Mutational analysis of a nanobody against an HTH marR-type domain-containing protein

The target is an HTH marR-type domain-containing protein from Actinomycetota.

Target sequence: MTDSGEYPLTPRQQRAWLNFMRVYHRLEYEVNRHLRTECGLSLYDYTVLSTLSRAPDRRLQLTTLATVIGWERSRVSHHLMRMARRGLVERTTCDTDGRGTVVVLTDEGWDRLTGAAPVHAEWVRRAFFADLDPEHEDALADILAVVHESLLREGTLPRPDLS

Starting nanobody, numbered sequentially along the chain: QVQLQESGGGLVQAGGSLRLSCAVSGSGVFFDNLDWYRQAPGKQRELVASLNFLGGTKYADSVKGRFTITRDNAKNTVYLQMNSLKPEDTAVYYCHASATSFWGGSRSDNYWGQGTQVTVSS

Backbone model:
Amino acid sequence: MTDSGEYPLTPRQQRAWLNFMRVYHRLEYEVNRHLRTECGLSLYDYTVLSTLSRAPDRRLQLTTLATVIGWERSRVSHHLMRMARRGLVERTTCDTDGRGTVVVLTDEGWDRLTGAAPVHAEWVRRAFFADLDPEHEDALADILAVVHESLLREGTLPRPDLS
Amino acid sequence: QVQLQESGGGLVQAGGSLRLSCAVSGSGVFFDNLDWYRQAPGKQRELVASLNFLGGTKYADSVKGRFTITRDNAKNTVYLQMNSLKPEDTAVYYCHASATSFWGGSRSDNYWGQGTQVTVSS
Repeated sequence: MTDSGEYPLTPRQQRAWLNFMRVYHRLEYEVNRHLRTECGLSLYDYTVLSTLSRAPDRRLQLTTLATVIGWERSRVSHHLMRMARRGLVERTTCDTDGRGTVVVLTDEGWDRLTGAAPVHAEWVRRAFFADLDPEHEDALADILAVVHESLLREGTLPRPDLS
Repeated sequence: QVQLQESGGGLVQAGGSLRLSCAVSGSGVFFDNLDWYRQAPGKQRELVASLNFLGGTKYADSVKGRFTITRDNAKNTVYLQMNSLKPEDTAVYYCHASATSFWGGSRSDNYWGQGTQVTVSS
């Protein structure tokens, strides 16, 4: 009796996956170093500030913020505590049960974000997009949207609470 | 879910000024751009001014230097200050938002207000 174990990825899928993982790791390192060096912000600082700035009133419940960023709540809460001590965000606890922690972008956080954003965007343009044409940019956005929906369905992080 | 409500339109003489307001509300979405468009009778709707979530602005050439888009985040309101108005500025002005769901997606959704009439008499 032969055991013909099945490798679940096709060669095409394996190639794409390995390429994605190399980009993911390199990008995380290079973006974080660029932000720290040029703007005095970590990649996580910038991600929180940027996410809050897009919210309608620059505030999100902590659980929503965690799910949108893709981090566990405890990890986000720890980083937010440090950011709050630096005056970049404020935390407001719901009086009823404390689970309704709301994170608010401060004026200082906004100033730091808007000061960093042009420098960061220029680096992203040069490092990520310079050799892509618009058709590839559109395709990339579509592919990532499909994968993101799959991760929300198959993953274990709670889905965003939109209440 | 996303609601946009314009106000401040009206009749004004050439050379005058108006300030349009757009009250913005929504849950479960990120606002990527908040914009003003206008549509004159018989013409295509055109972008007048755009404000991204980082404070960057863009203007149509025909209004540059005369119109200013701003946002008051405390009031969650977007403004269009229109100075040195010309009869050619006569149009219905629309508030517009491009927004992305917290759950992601490949495309922003587009939300429109009902519009406010601006009429510039000569």

All structures and outcomes are computational predictions, and none is confirmed by experiment.

1. The first variant combines F30V in the binder's CDR1 with F102Y in CDR3. F30 packs against target T51, R54 and V68, and F102 against target L60, T64 and V68. The variant ranks worse than the starting design, which remains the running best. It has no reliably predicted binding position, so contacts cannot show whether the smaller valine or the added hydroxyl is responsible.

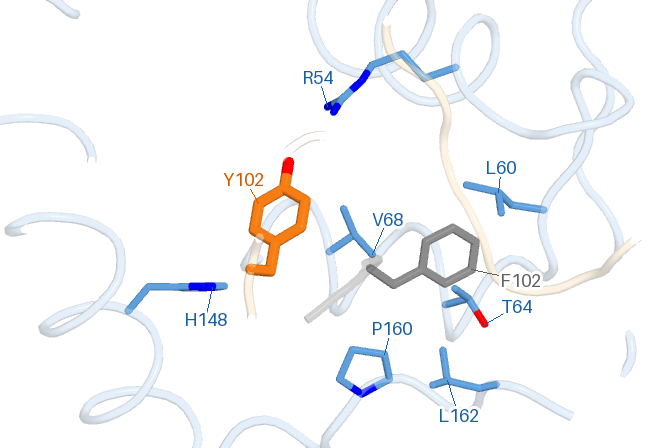
F102Y overlaid on the earlier pose near target L60, T64 and V68, with the old side chain gray, the new one orange and target residues blue. The close-ups each come from a single predicted structure, whose polar contacts are dashed; some don't hold up in repeat predictions, and the text doesn't count them.

2. F30L is paired with G55R in CDR2. F30 lies against target T51, R54 and V68, while G55 only grazes target W110. This variant is a far better predicted binder and becomes the running best. The nanobody shifts: L30 packs against target R54, A55 and L162, and R55 finds no stable partner. The backbones of binder G26 and F31 gain hydrogen bonds to target D57 and R54, respectively, and binder V29 meets target P56. Binder L54 leaves target L113 and A117, and binder R71 loses its bond to the target P56 backbone. A closer fit of CDR1 may explain the gain, although neither mutation can be credited alone.

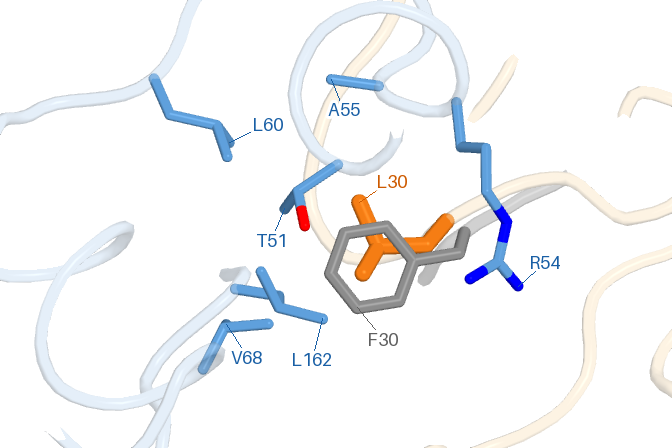
F30L with target T51, R54, A55, V68 and L162.

3. F53T replaces a CDR2 ring that rests on target R54. The mutation is predicted to impair binding severely and is discarded. T53 only brushes target S53, R54 and W110, the pose shifts, and binder G26 and V29 lose their hold on target D57 and P56. Threonine is probably too short to replace a flat ring lying against arginine.

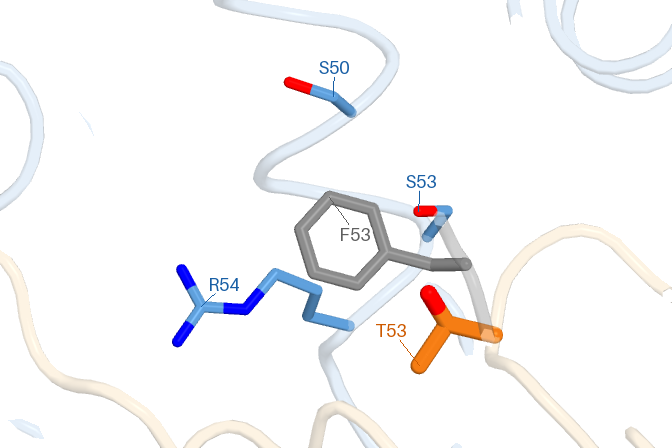
F53T beside target S50, S53 and R54.

4. G28N and D32E both alter CDR1, where G28 lightly touches target L162 and D32 forms a salt bridge with target R54. The variant ranks far worse than the running best. N28 packs against target L162, but E32 loses the salt bridge despite keeping the charge, and the hydrogen bond from binder N73 to target R58 disappears. The bridge may require the shorter reach of aspartate, though losing glycine's flexibility could also contribute.

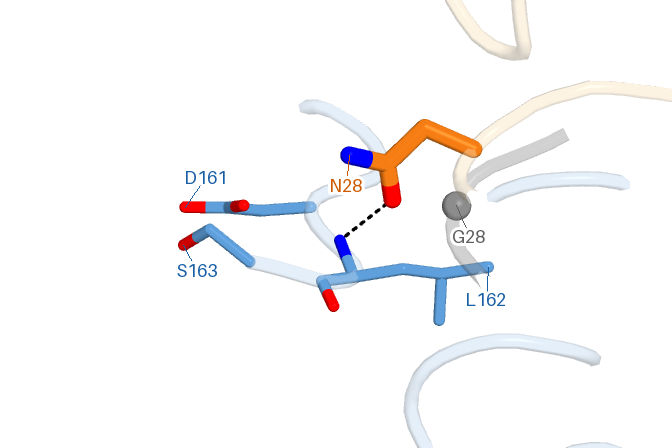
G28N near target D161, L162 and S163.

5. V29Y and F53L change residues that pack against target P56 and R54, respectively. The pair underperforms in silico and is dropped. Y29 makes only marginal contact, L53 lies against target S50, L113 and A117, and the backbone hydrogen bonds gained in variant 2 are lost. As with F53T, removing the ring coincides with a looser CDR1, but the bulky tyrosine may share the blame.

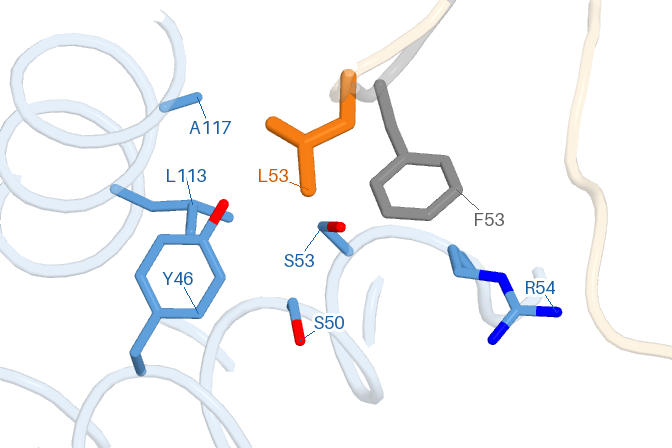
F53L among target S50, R54, L113 and A117.

6. G56L adds a side chain at a CDR2 position with no persistent target contact. The result is a far poorer predicted binder, and the glycine stays. No dependable complex emerges, so contacts offer no explanation. The loop may need a backbone conformation that glycine adopts more easily than leucine.

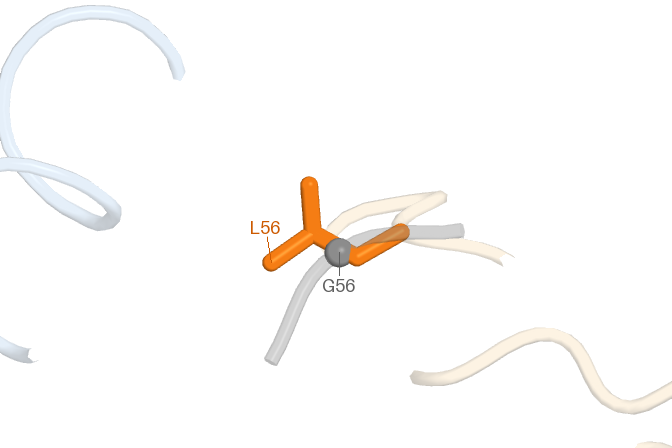
G56L, with no target residue close enough to be drawn.

7. F102D puts an acidic residue in place of a CDR3 ring that, in the running best, packs against target R54. It is predicted to improve binding and is carried forward. D102 has no steady contact with the target, so direct interactions do not account for the gain. A small charged side chain may suit an exposed position, or feel a longer-range attraction to that arginine.

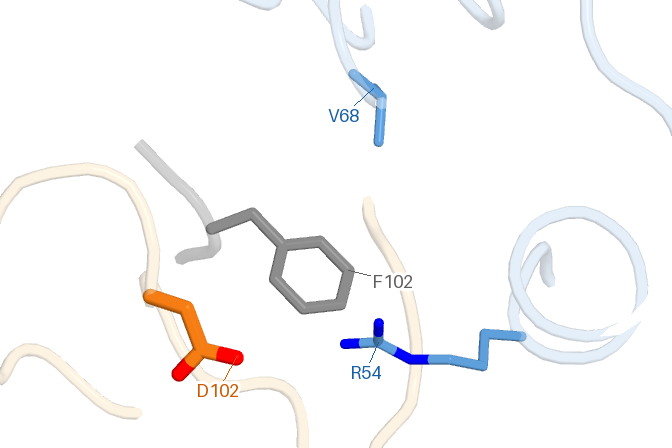
F102D with target R54 and V68.

8. G28I and G104H each replace a binder glycine. G28 grazes target L162, and G104 has no consistent partner. The variant ranks far worse and is not kept. It cannot be placed on the target with confidence, leaving open whether added bulk or reduced flexibility matters, and in which loop.

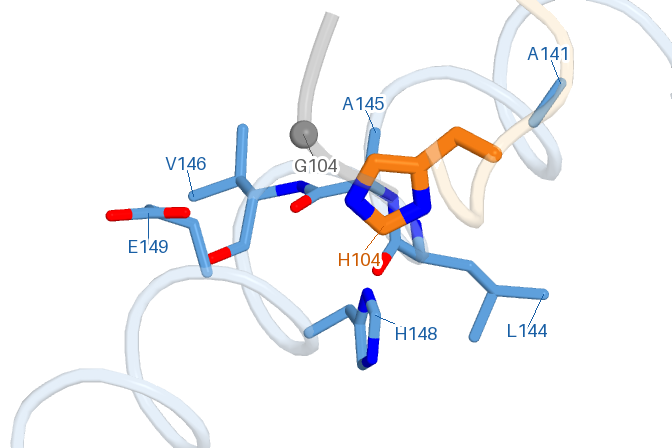
G104H overlaid on the earlier pose near target A145, H148 and E149.

9. L30M is combined with D102T. L30 sits against target R54, A55 and L162, whereas D102 makes no lasting contact. The combination greatly underperforms the running best in silico. M30 packs against target T51, R54 and L162, T102 remains unengaged, and binder F31 adds packing on target R54. These modest changes do not explain so large a drop, which could reflect the loss of leucine's branched shape, aspartate's charge or both.

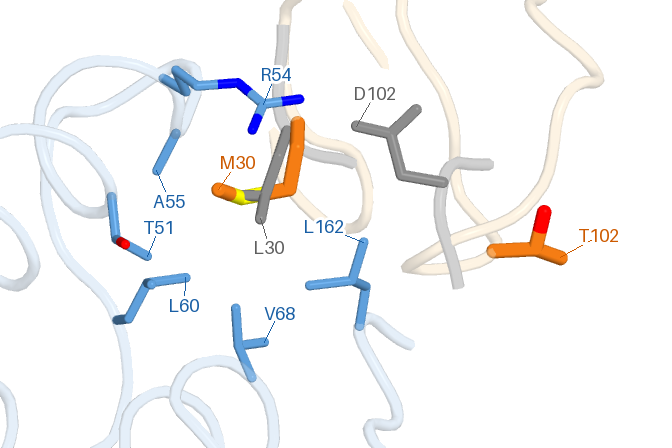
L30M and D102T with target T51, R54, A55 and L162.

10. G26W introduces a large aromatic group where the binder's glycine skims target P56 and D57. The variant is a far poorer predicted binder and is set aside. No trustworthy pose is obtained. Plausibly, the start of CDR1 needs glycine's small size or backbone freedom to lie beside this target loop.

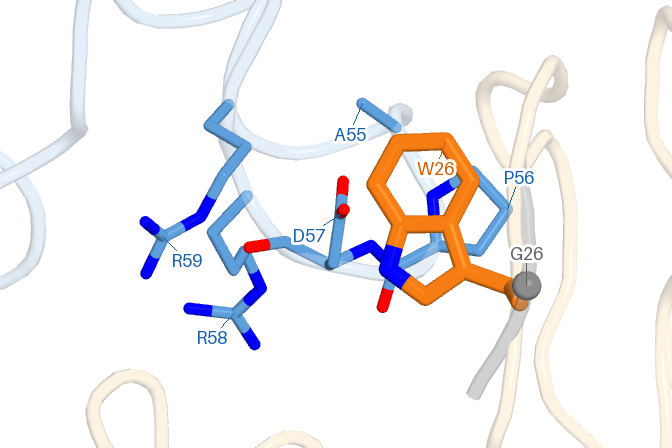
G26W overlaid on the earlier pose beside target P56, D57 and R58.

11. G26K accompanies F31P. G26 lies at the edge of target P56 and D57, while F31 packs against target P56 and hydrogen-bonds through its backbone to target R54. The pair is predicted to impair binding greatly and is rejected. The binding position is uncertain. Proline lacks a backbone amide hydrogen and could disrupt that bonding, but replacing G26 may be enough in itself.

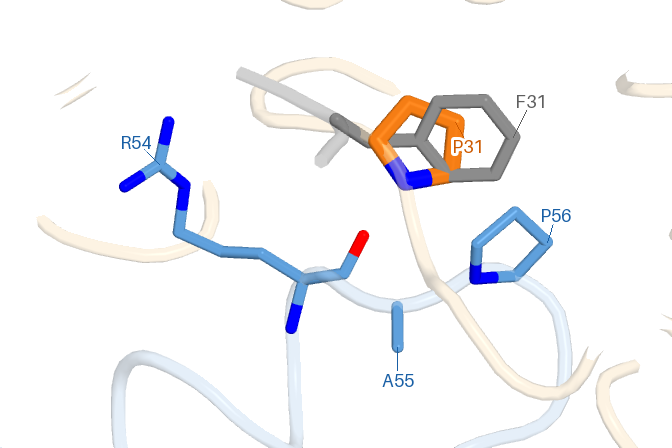
F31P overlaid on the earlier pose with target R54, A55 and P56.

12. G26P and D32T replace the glycine bordering target P56 and D57 and the aspartate paired with target R54. The variant ranks far worse, leaving the running best unchanged. No convincing complex is predicted. Threonine cannot form a salt bridge and proline restricts the backbone, so either could unsettle CDR1.

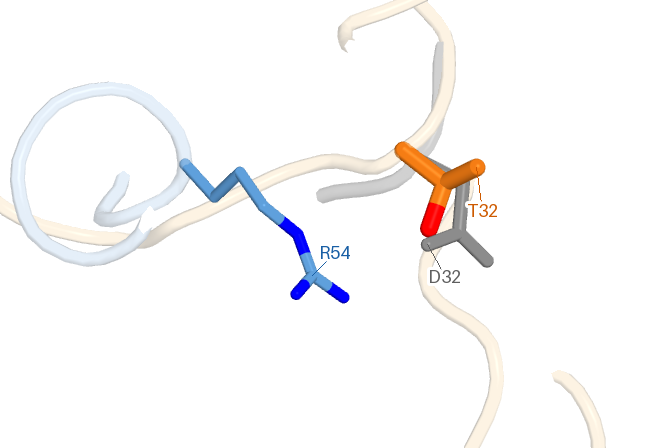
D32T overlaid on the earlier pose next to target R54.

13. G26V is tested with F31Y. G26 makes glancing contact with target P56 and D57, and F31 engages target R54 and P56. This is a much poorer predicted binder than the running best. Y31 keeps the backbone hydrogen bonds but packs against target R54 instead of P56. V26 now packs on that proline, while binder V24 and V29 lose it. Valine may be displacing its neighbors, in keeping with the other G26 substitutions, although the tyrosine's effect is not separated.

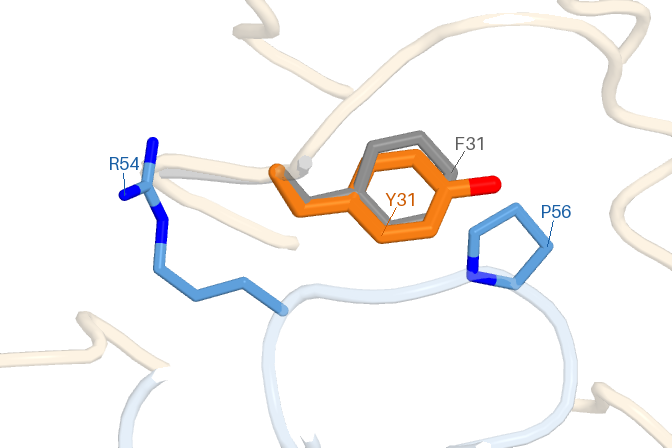
F31Y with target R54 and P56.

14. W103L and G104V alter adjacent CDR3 positions. W103 packs against target V68, H148 and P160, and G104 has no stable contact. The variant outperforms the running best in silico and replaces it. L103 retains target V68 and P160, V104 reaches target L152 and P160, and binder F31 gains packing on target R54. Neighboring aliphatic side chains may cover this nonpolar patch better than tryptophan and glycine do, but the gain can be assigned only to the pair.

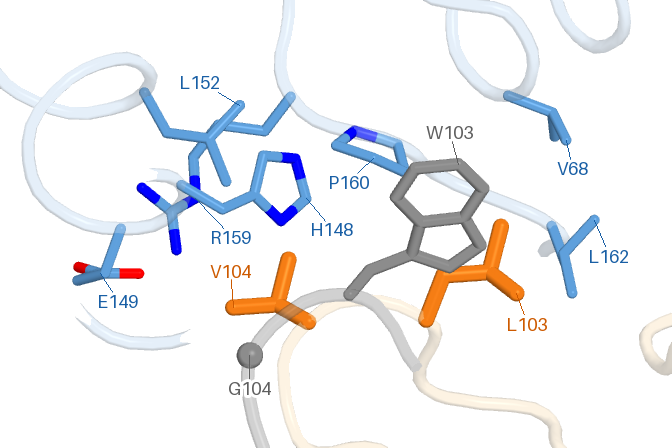
W103L and G104V with target V68, H148, L152 and P160.

15. V29I and L54M are conservative mutations. V29 rests on target P56, and binder L54 just reaches target A121. The variant ranks worse and is not retained. I29 and M54 keep the same partners, but binder F31, N76 and V104 lose packing against target R54, R58 and P160, respectively. Small changes in shape appear to loosen the fit elsewhere.

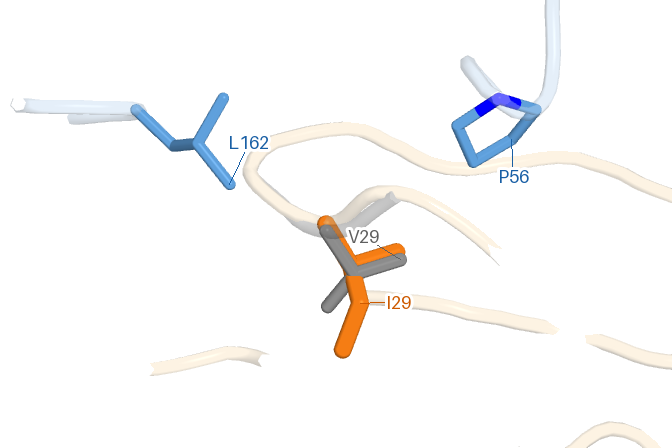
V29I near target P56 and L162.

16. G26I is combined with S101D in CDR3. Both original residues touch the target only lightly, G26 at target P56 and D57, and S101 at target L162. The mutations are predicted to impair binding strongly and are discarded. The pose is unresolved. The outcome fits a need for glycine at position 26, leaving the effect of S101D unknown.

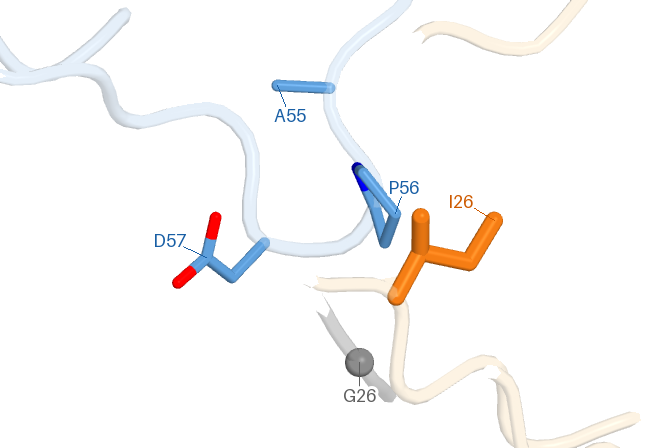
G26I overlaid on the earlier pose beside target A55, P56 and D57.

The best design overall is variant 14, which carries F30L, G55R, F102D, W103L and G104V. It is a far better predicted binder than the starting nanobody, and its interface is modelled with confidence.

Final sequence: QVQLQESGGGLVQAGGSLRLSCAVSGSGVLFDNLDWYRQAPGKQRELVASLNFLRGTKYADSVKGRFTITRDNAKNTVYLQMNSLKPEDTAVYYCHASATSDLVGSRSDNYWGQGTQVTVSS

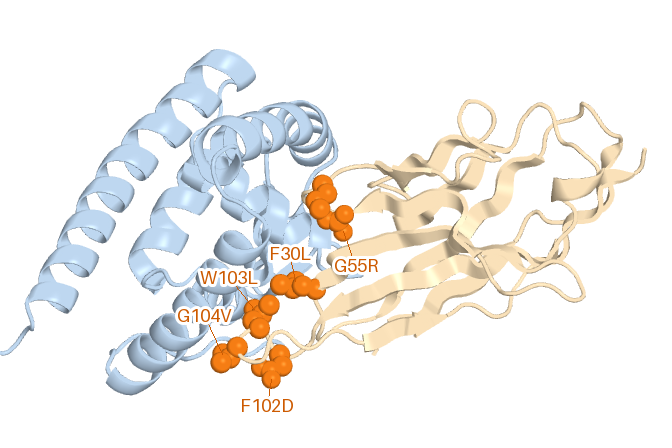
The final complex, with the target pale blue, the binder pale orange and side chains that differ from the start as orange spheres.

The predictions favor a binder built around target R54 and the loop that follows it. That arginine takes a salt bridge from binder D32, backbone hydrogen bonds from binder F31, and packing from binder L30, F31 and F53, suggesting a need for a short acid among nonpolar and aromatic side chains. Binder V24, V29 and F31 provide nonpolar cover for target P56. The framework also contributes, though it is not varied here: binder N73 and N76 hydrogen-bond to target R58, binder N73 and A74 bond to target D107, and binder R71 lies against target W110.

In CDR3, the predictions favor aspartate over phenylalanine at 102, and aliphatic residues at 103 and 104 facing target V68, L152 and P160. They disfavor replacing binder G26, putting leucine at 56, or removing the ring at 53. Further changes at binder positions 28 to 32, even conservative ones, also look unfavorable, although that evidence comes only from paired mutations.